The target was a helix-turn-helix transcriptional regulator from a Candidatus Bathyarchaeota archaeon.

Target sequence, possibly a single domain: MEENLKKEIVQHITKNLLDIQILRIINKQPTWGYQIKKQIEAMSGLKIRHGALYPLLQKLENKGLITSQKQQQGKRTRKMYTLTEKEKNT

Starting nanobody, numbered sequentially along the chain: QVQLQESGGGLVQAGGSLRLSCVASGRDFSDYYMVWFRQAPGKERKFVAAIHEGETDYAESVKGRFTISRDNAKNTVHLQMNSLKPEDTAVYYCHSIDPDSEEQYWGKGTQVTVSS

All structures and binding outcomes here were predicted by computation, with no affinity measurements behind them.

## Candidate 1: CDR2 position 52

The binder bearing H52D was predicted to perform like the reference, which at this stage was the starting design. His52 had rested against the target's Tyr34. Aspartate instead formed salt bridges with the target's Lys37 and Lys38, and binder Tyr33 gained a contact with Lys37. Charge pairing apparently just compensated for the lost ring contact, and the mutation was not kept.

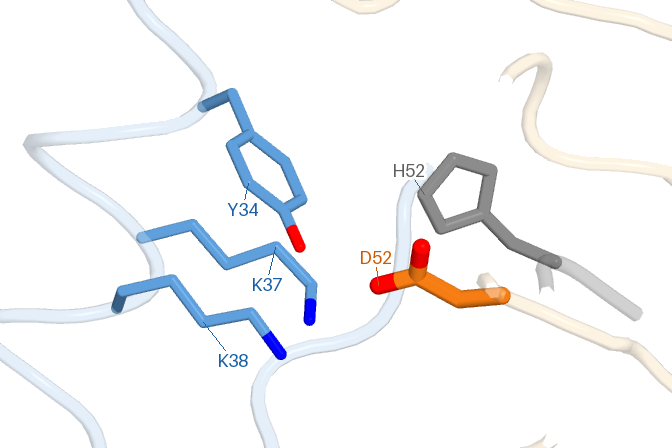
H52D near target Tyr34, Lys37 and Lys38, with the old side chain in gray, the new one in orange and target residues in blue. Here and below, any dashes link polar atoms that lie close in one sampled model; the text counts only contacts that most of the models share.

## Candidate 2: CDR3 position 102

The substitution E102D lowered the predicted standing relative to the reference. Glu102 had lain against the target's Tyr54, Lys79 and Tyr81, forming a salt bridge to the lysine and a hydrogen bond to Tyr81. The candidate yielded no reliable binding geometry. Aspartate keeps the charge but is one methylene shorter, and may have fallen short of these partners in this pose.

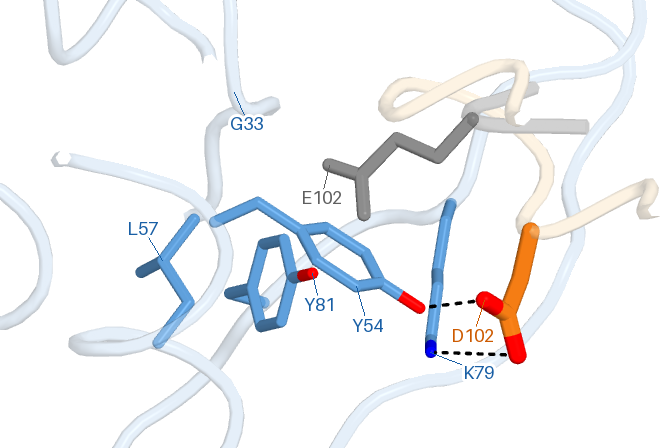
E102D with target Tyr54, Lys79 and Tyr81.

## Candidate 3: positions 33, 56, 59 and 101

In the Y33L/T56V/A59H/S101E variant, predicted recognition of the target was poorer. In the reference, CDR1 Tyr33 had contacted target Tyr34, while in CDR2 Thr56 had made a backbone hydrogen bond to target Lys47 and Ala59 had grazed target Arg49. CDR3 Ser101 had paired backbone to backbone with target Thr77. The new complex could not be modelled with confidence, and no single mutation could be blamed.

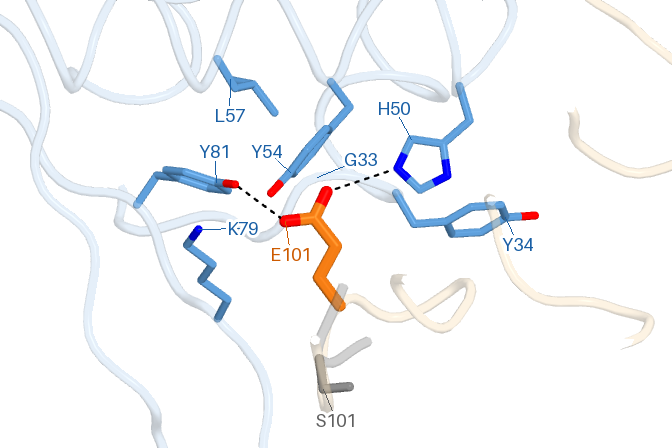
S101E, with target residues including Tyr34, Tyr54 and Lys79.

## Candidate 4: positions 31, 32, 56 and 101

The binder bearing D31N/Y32D/T56P/S101T was predicted to underperform the reference, and its placement was uncertain. Asp31 and Tyr32 in CDR1 had made no consistent target contact, whereas Thr56 and Ser101 had both formed backbone hydrogen bonds. Proline restricts the backbone and lacks an amide hydrogen, so it may have disturbed CDR2 near target Lys47, although its effect was not isolated.

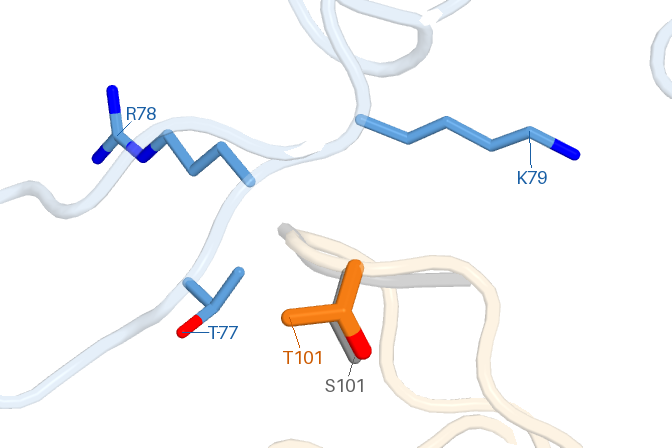
S101T beside target Thr77, Arg78 and Lys79.

## Candidate 5: CDR3 position 99

With the substitution P99F, the predicted standing fell far below the reference. Pro99 had sat against the target's Tyr34, and phenylalanine left no dependable pose. A large aromatic ring may have crowded this site, and removing proline may also have loosened the loop just ahead of its backbone pairing with the target.

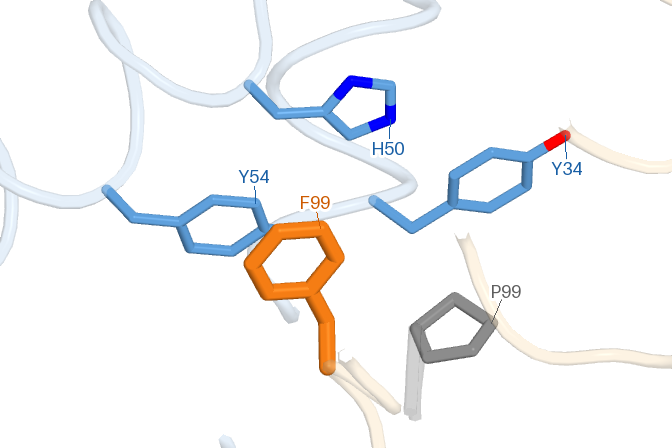
P99F laid onto the earlier design's pose, with target Tyr34, His50 and Tyr54.

## Candidate 6: CDR1 position 33

In the Y33V variant, predicted recognition was poorer than in the reference, and no convincing complex emerged. Tyr33 had leaned on the target's Tyr34. Short, nonpolar valine probably could neither preserve that contact nor offer a polar interaction in its place.

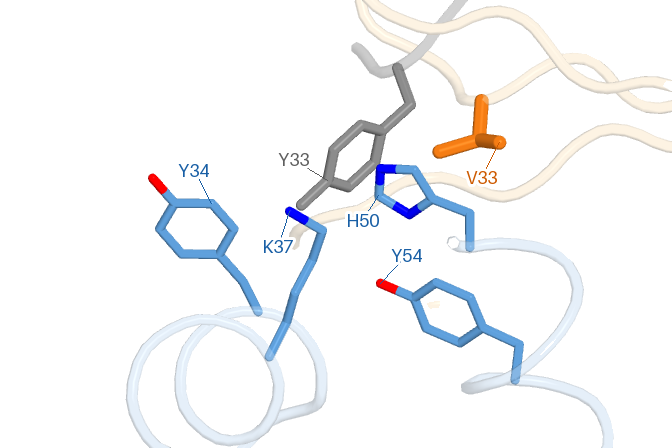
Y33V with target Tyr34, Lys37, His50 and Tyr54.

## Candidate 7: CDR2 position 59

The binder bearing A59Y was predicted to perform like the reference and was not retained. Tyrosine, like alanine before it, only brushed the target's Arg49, although binder Tyr33 picked up a contact with target Lys37. Position 59 seemed to lie at the rim, where added bulk found little to engage.

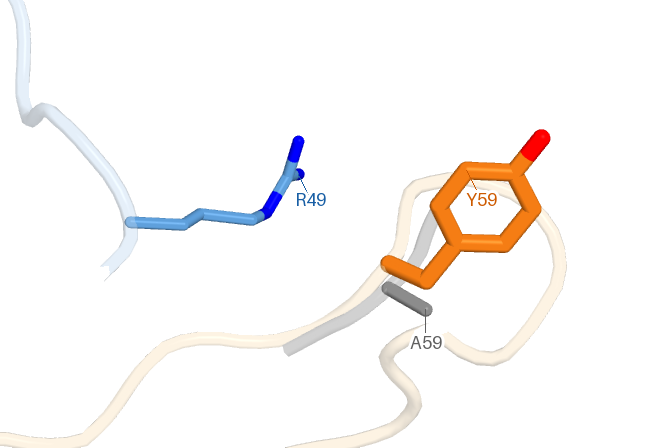
A59Y beside target Arg49.

## Candidate 8: positions 33 and 101 to 103

The substitution set Y33Q/S101E/E102N/E103Y stood far below the reference in the predictions and gave no trustworthy pose. It replaced the binder residues facing target Tyr34 and Thr77, removed the charge that Glu102 had paired with target Lys79, and put a ring where Glu103 had skimmed target Lys70. Losing two acids near lysines was a plausible cost, but the four effects could not be separated.

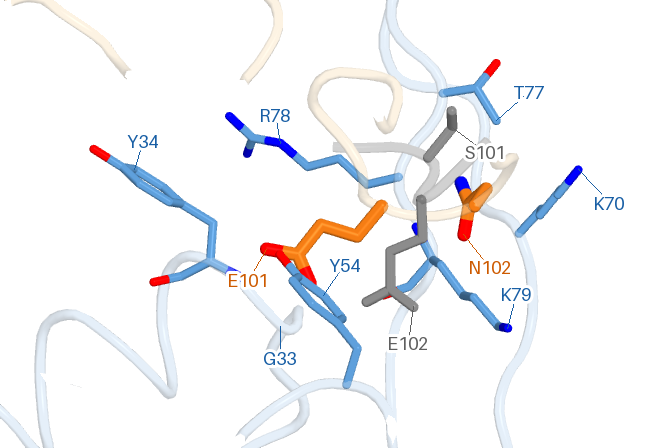
E102N and S101E laid onto the earlier design's pose, with target Tyr54, Lys70, Thr77 and Lys79.

## Candidate 9: positions 33, 35, 52 and 103

In the Y33E/V35Q/H52D/E103D variant, predicted recognition was better, and this candidate became the reference. In CDR1, Glu33 left the old contact with target Tyr34 and lay against target Arg49 and His50, forming a salt bridge with the arginine and hydrogen bonds to the backbone of His50 and Gly51. Gln35 also hydrogen-bonded to Arg49, where valine had made no lasting contact. Asp52 traded Tyr34 for a salt bridge with target Lys37, and Asp103 turned a marginal contact with target Lys70 into another.

The pose shifted as well. Binder Glu53 gained a salt bridge to target Lys38, while binder Thr56 and Asp57 lost contacts with Lys47 and binder Tyr58 lost its backbone hydrogen bond to Arg49. Acidic and polar groups appeared to suit this basic surface. H52D alone had been neutral, and no individual mutation could claim the gain.

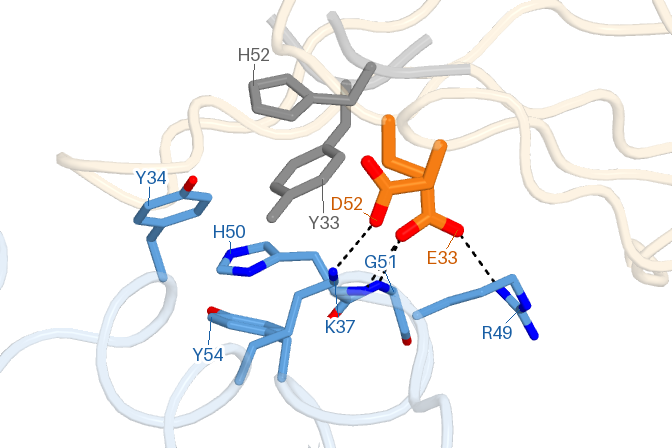
Y33E and H52D with target Tyr34, Lys37, Arg49, His50 and Gly51.

## Candidate 10: CDR1 position 32

The binder bearing Y32D was predicted to match the new reference, which was left unchanged. Neither tyrosine nor aspartate made a persistent target contact here. Extra negative charge seemed to bring little without a partner in reach.

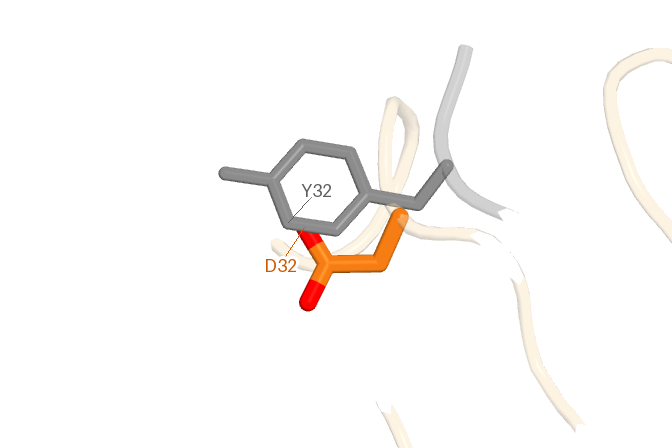
Y32D, with no target residue close enough to be drawn.

## Candidate 11: positions 35, 97, 98 and 102

The substitution set Q35L/I97L/D98N/E102D ranked far below the reference in the predictions, with no well-defined pose. Leucine could not reproduce the hydrogen bond from Gln35 to target Arg49. In CDR3, the mutations also altered Ile97, which had nestled against target His50 and Tyr54, Glu102, which had hydrogen-bonded to target Tyr81, and Asp98, which had no regular partner. Their separate contributions remained unresolved.

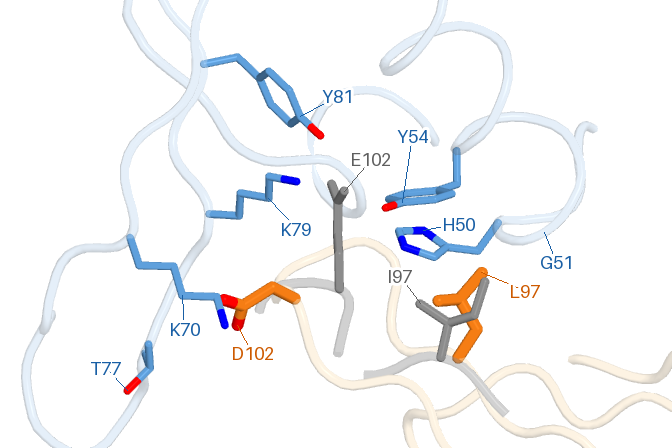
E102D and I97L laid onto the earlier design's pose, with target His50, Tyr54, Lys79 and Tyr81.

## Candidate 12: CDR3 position 102

In the E102D variant, predicted recognition was better, making this the reference. Asp102 preserved the glutamate's contacts with target Tyr54, Lys79 and Tyr81, including the Tyr81 hydrogen bond, and added a hydrogen bond to target His50. Binder Asp100 gained packing against target Arg76 but lost a hydrogen bond to target Trp32, and binder Ser101 stopped packing against target Thr77.

The same mutation had been unfavorable in candidate 2. In the shifted pose, Glu102 no longer formed a salt bridge with Lys79, so shortening it may have cost less while placing the carboxylate well for His50. The result also suggested that candidate 11 owed its decline to its other mutations.

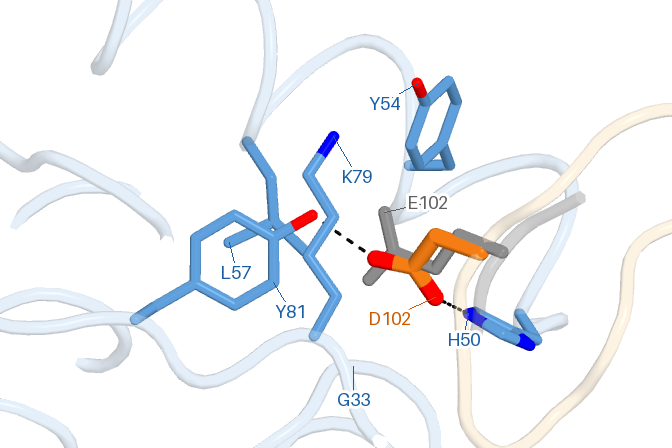
E102D with target His50, Tyr54, Lys79 and Tyr81.

## Candidate 13: CDR3 position 99

The binder bearing P99W was predicted to underperform the reference by a wide margin. Tryptophan retained proline's contact with target Tyr34 and reached Lys37, Arg49 and His50, but binder Gln35 lost its hydrogen bond to Arg49. Broader contact thus did not mean better fit. As with phenylalanine, the likely costs were crowding and the loss of proline's rigidity.

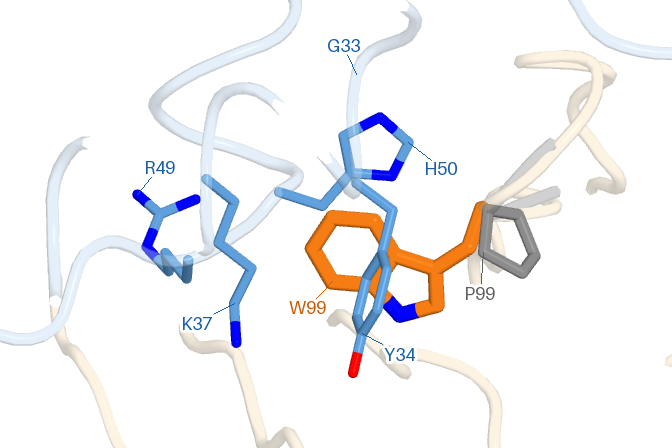
P99W with target Tyr34, Lys37, Arg49 and His50.

## Candidate 14: CDR3 position 101

The substitution S101T raised the predicted standing above the reference and was carried forward. Ser101 had made a backbone hydrogen bond with target Thr77, whereas Thr101 only lightly touched target Lys70, Thr77 and Lys79. Binder Asp52 gained contact with target Tyr34, and binder Asp100 lost its packing against target Arg76. These contacts did not explain the gain, though β-branched threonine may have steadied an extended loop conformation.

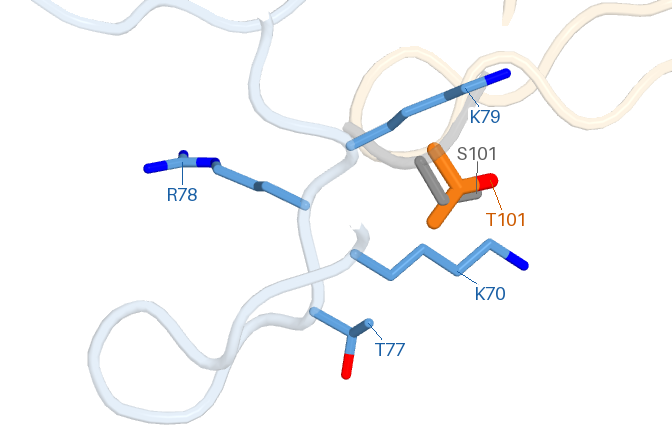
S101T beside target Lys70, Thr77, Arg78 and Lys79.

## Candidate 15: positions 57, 97, 98 and 100

In the D57Q/I97T/D98W/D100N variant, predicted recognition was far poorer, and the binder could not be placed reliably. Asp57 had formed a salt bridge with target Arg49, and Asp100 with target Arg76 and Arg78; neutral amides could not supply these. Ile97 became smaller and more polar beside target His50 and Tyr54, while tryptophan added bulk where Asp98 had grazed His50. Any of these could have contributed.

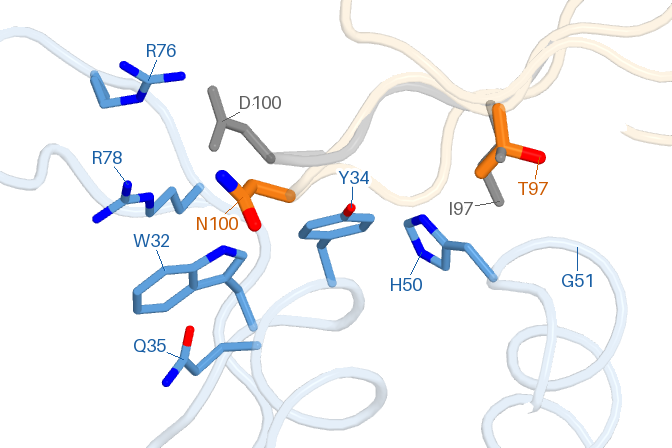
D100N and I97T laid onto the earlier design's pose, with target His50, Arg76 and Arg78.

## Candidate 16: positions 35, 97, 99 and 100

The binder bearing Q35W/I97S/P99Y/D100L was predicted to fall far short of the reference and had no credible pose. The mutations replaced Gln35, which had bonded to target Arg49, shrank the hydrophobic Ile97, and removed the charge facing target Arg76 and Arg78. They also introduced another aromatic ring at position 99. The outcome agreed with the earlier results there, without isolating a cause.

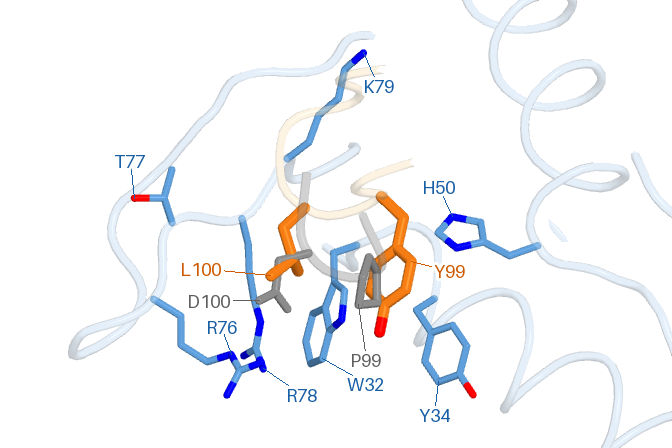
D100L and P99Y laid onto the earlier design's pose, with target Tyr34, Arg76 and Arg78.

## Candidate 17: CDR3 position 102

With the substitution D102F, the predicted standing was far below the reference. Phenylalanine contacted target Gly33, His50, Tyr54, Leu57 and Tyr81, but gave up the aspartate's hydrogen bonds to His50 and Tyr81. Elsewhere, binder Gln35 and framework Phe47 lost their hold on target Arg49, and binder Glu33 no longer packed against His50. New contacts from binder Asp31 to target Arg76, and from binder Glu33 and Asp52 to Arg49, did not compensate. Despite its aromatic lining, the site appeared to prefer a hydrogen-bond acceptor.

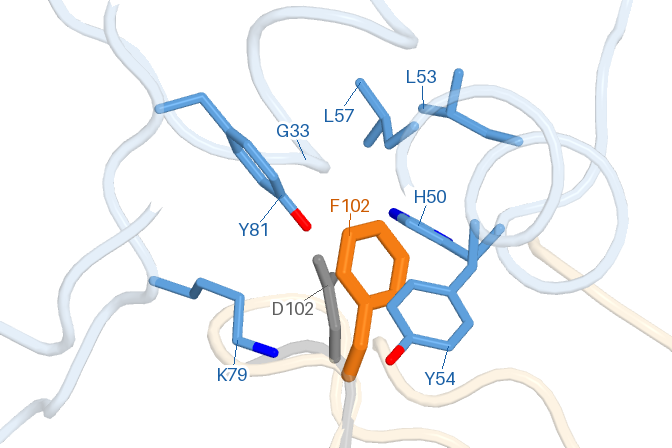
D102F with target Gly33, His50, Tyr54, Leu57 and Tyr81.

## The resulting design

The best design was candidate 14, carrying Y33E/V35Q/H52D/S101T/E102D/E103D. It was predicted to be far better than the starting nanobody, and its interface was modelled with confidence.

Final sequence: QVQLQESGGGLVQAGGSLRLSCVASGRDFSDYEMQWFRQAPGKERKFVAAIDEGETDYAESVKGRFTISRDNAKNTVHLQMNSLKPEDTAVYYCHSIDPDTDDQYWGKGTQVTVSS

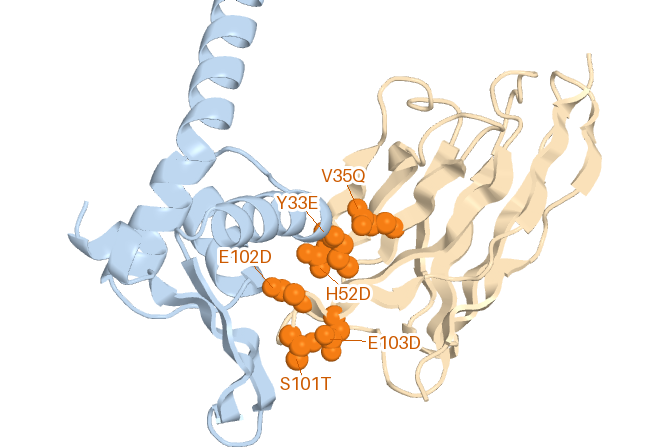
The whole final complex, with the target in pale blue, the binder in pale orange and side chains that differ from the start as orange spheres.

The predictions favored an acidic binder with polar groups placed close to specific partners. Around target Arg49, the binder offered a salt bridge from Asp57, a hydrogen bond from Gln35 and packing from Glu33, Phe47 and Ala50, with Glu33 also bonding to the target backbone at His50 and Gly51. Binder Asp52 and Glu53 hydrogen-bonded to target Tyr34. Binder Glu53, Glu55 and Asp103 paired with target Lys38, Lys47 and Lys70, respectively, and Asp100 with both Arg76 and Arg78. Most of these roles rested on modelled contacts or grouped mutations.

Single mutations gave the clearest guidance in CDR3, favoring compact proline at 99 against target Tyr34, threonine at 101 and, once the pose had shifted, aspartate at 102 between target His50 and Tyr81. Ile97 supplied hydrophobic packing against target His50 and Tyr54, while binder positions 32 and 59 tolerated the single changes tried. The predictions argued against aromatic bulk at 99 or 102, against valine at 33 and, less directly, against removing the acids that faced the target's arginines.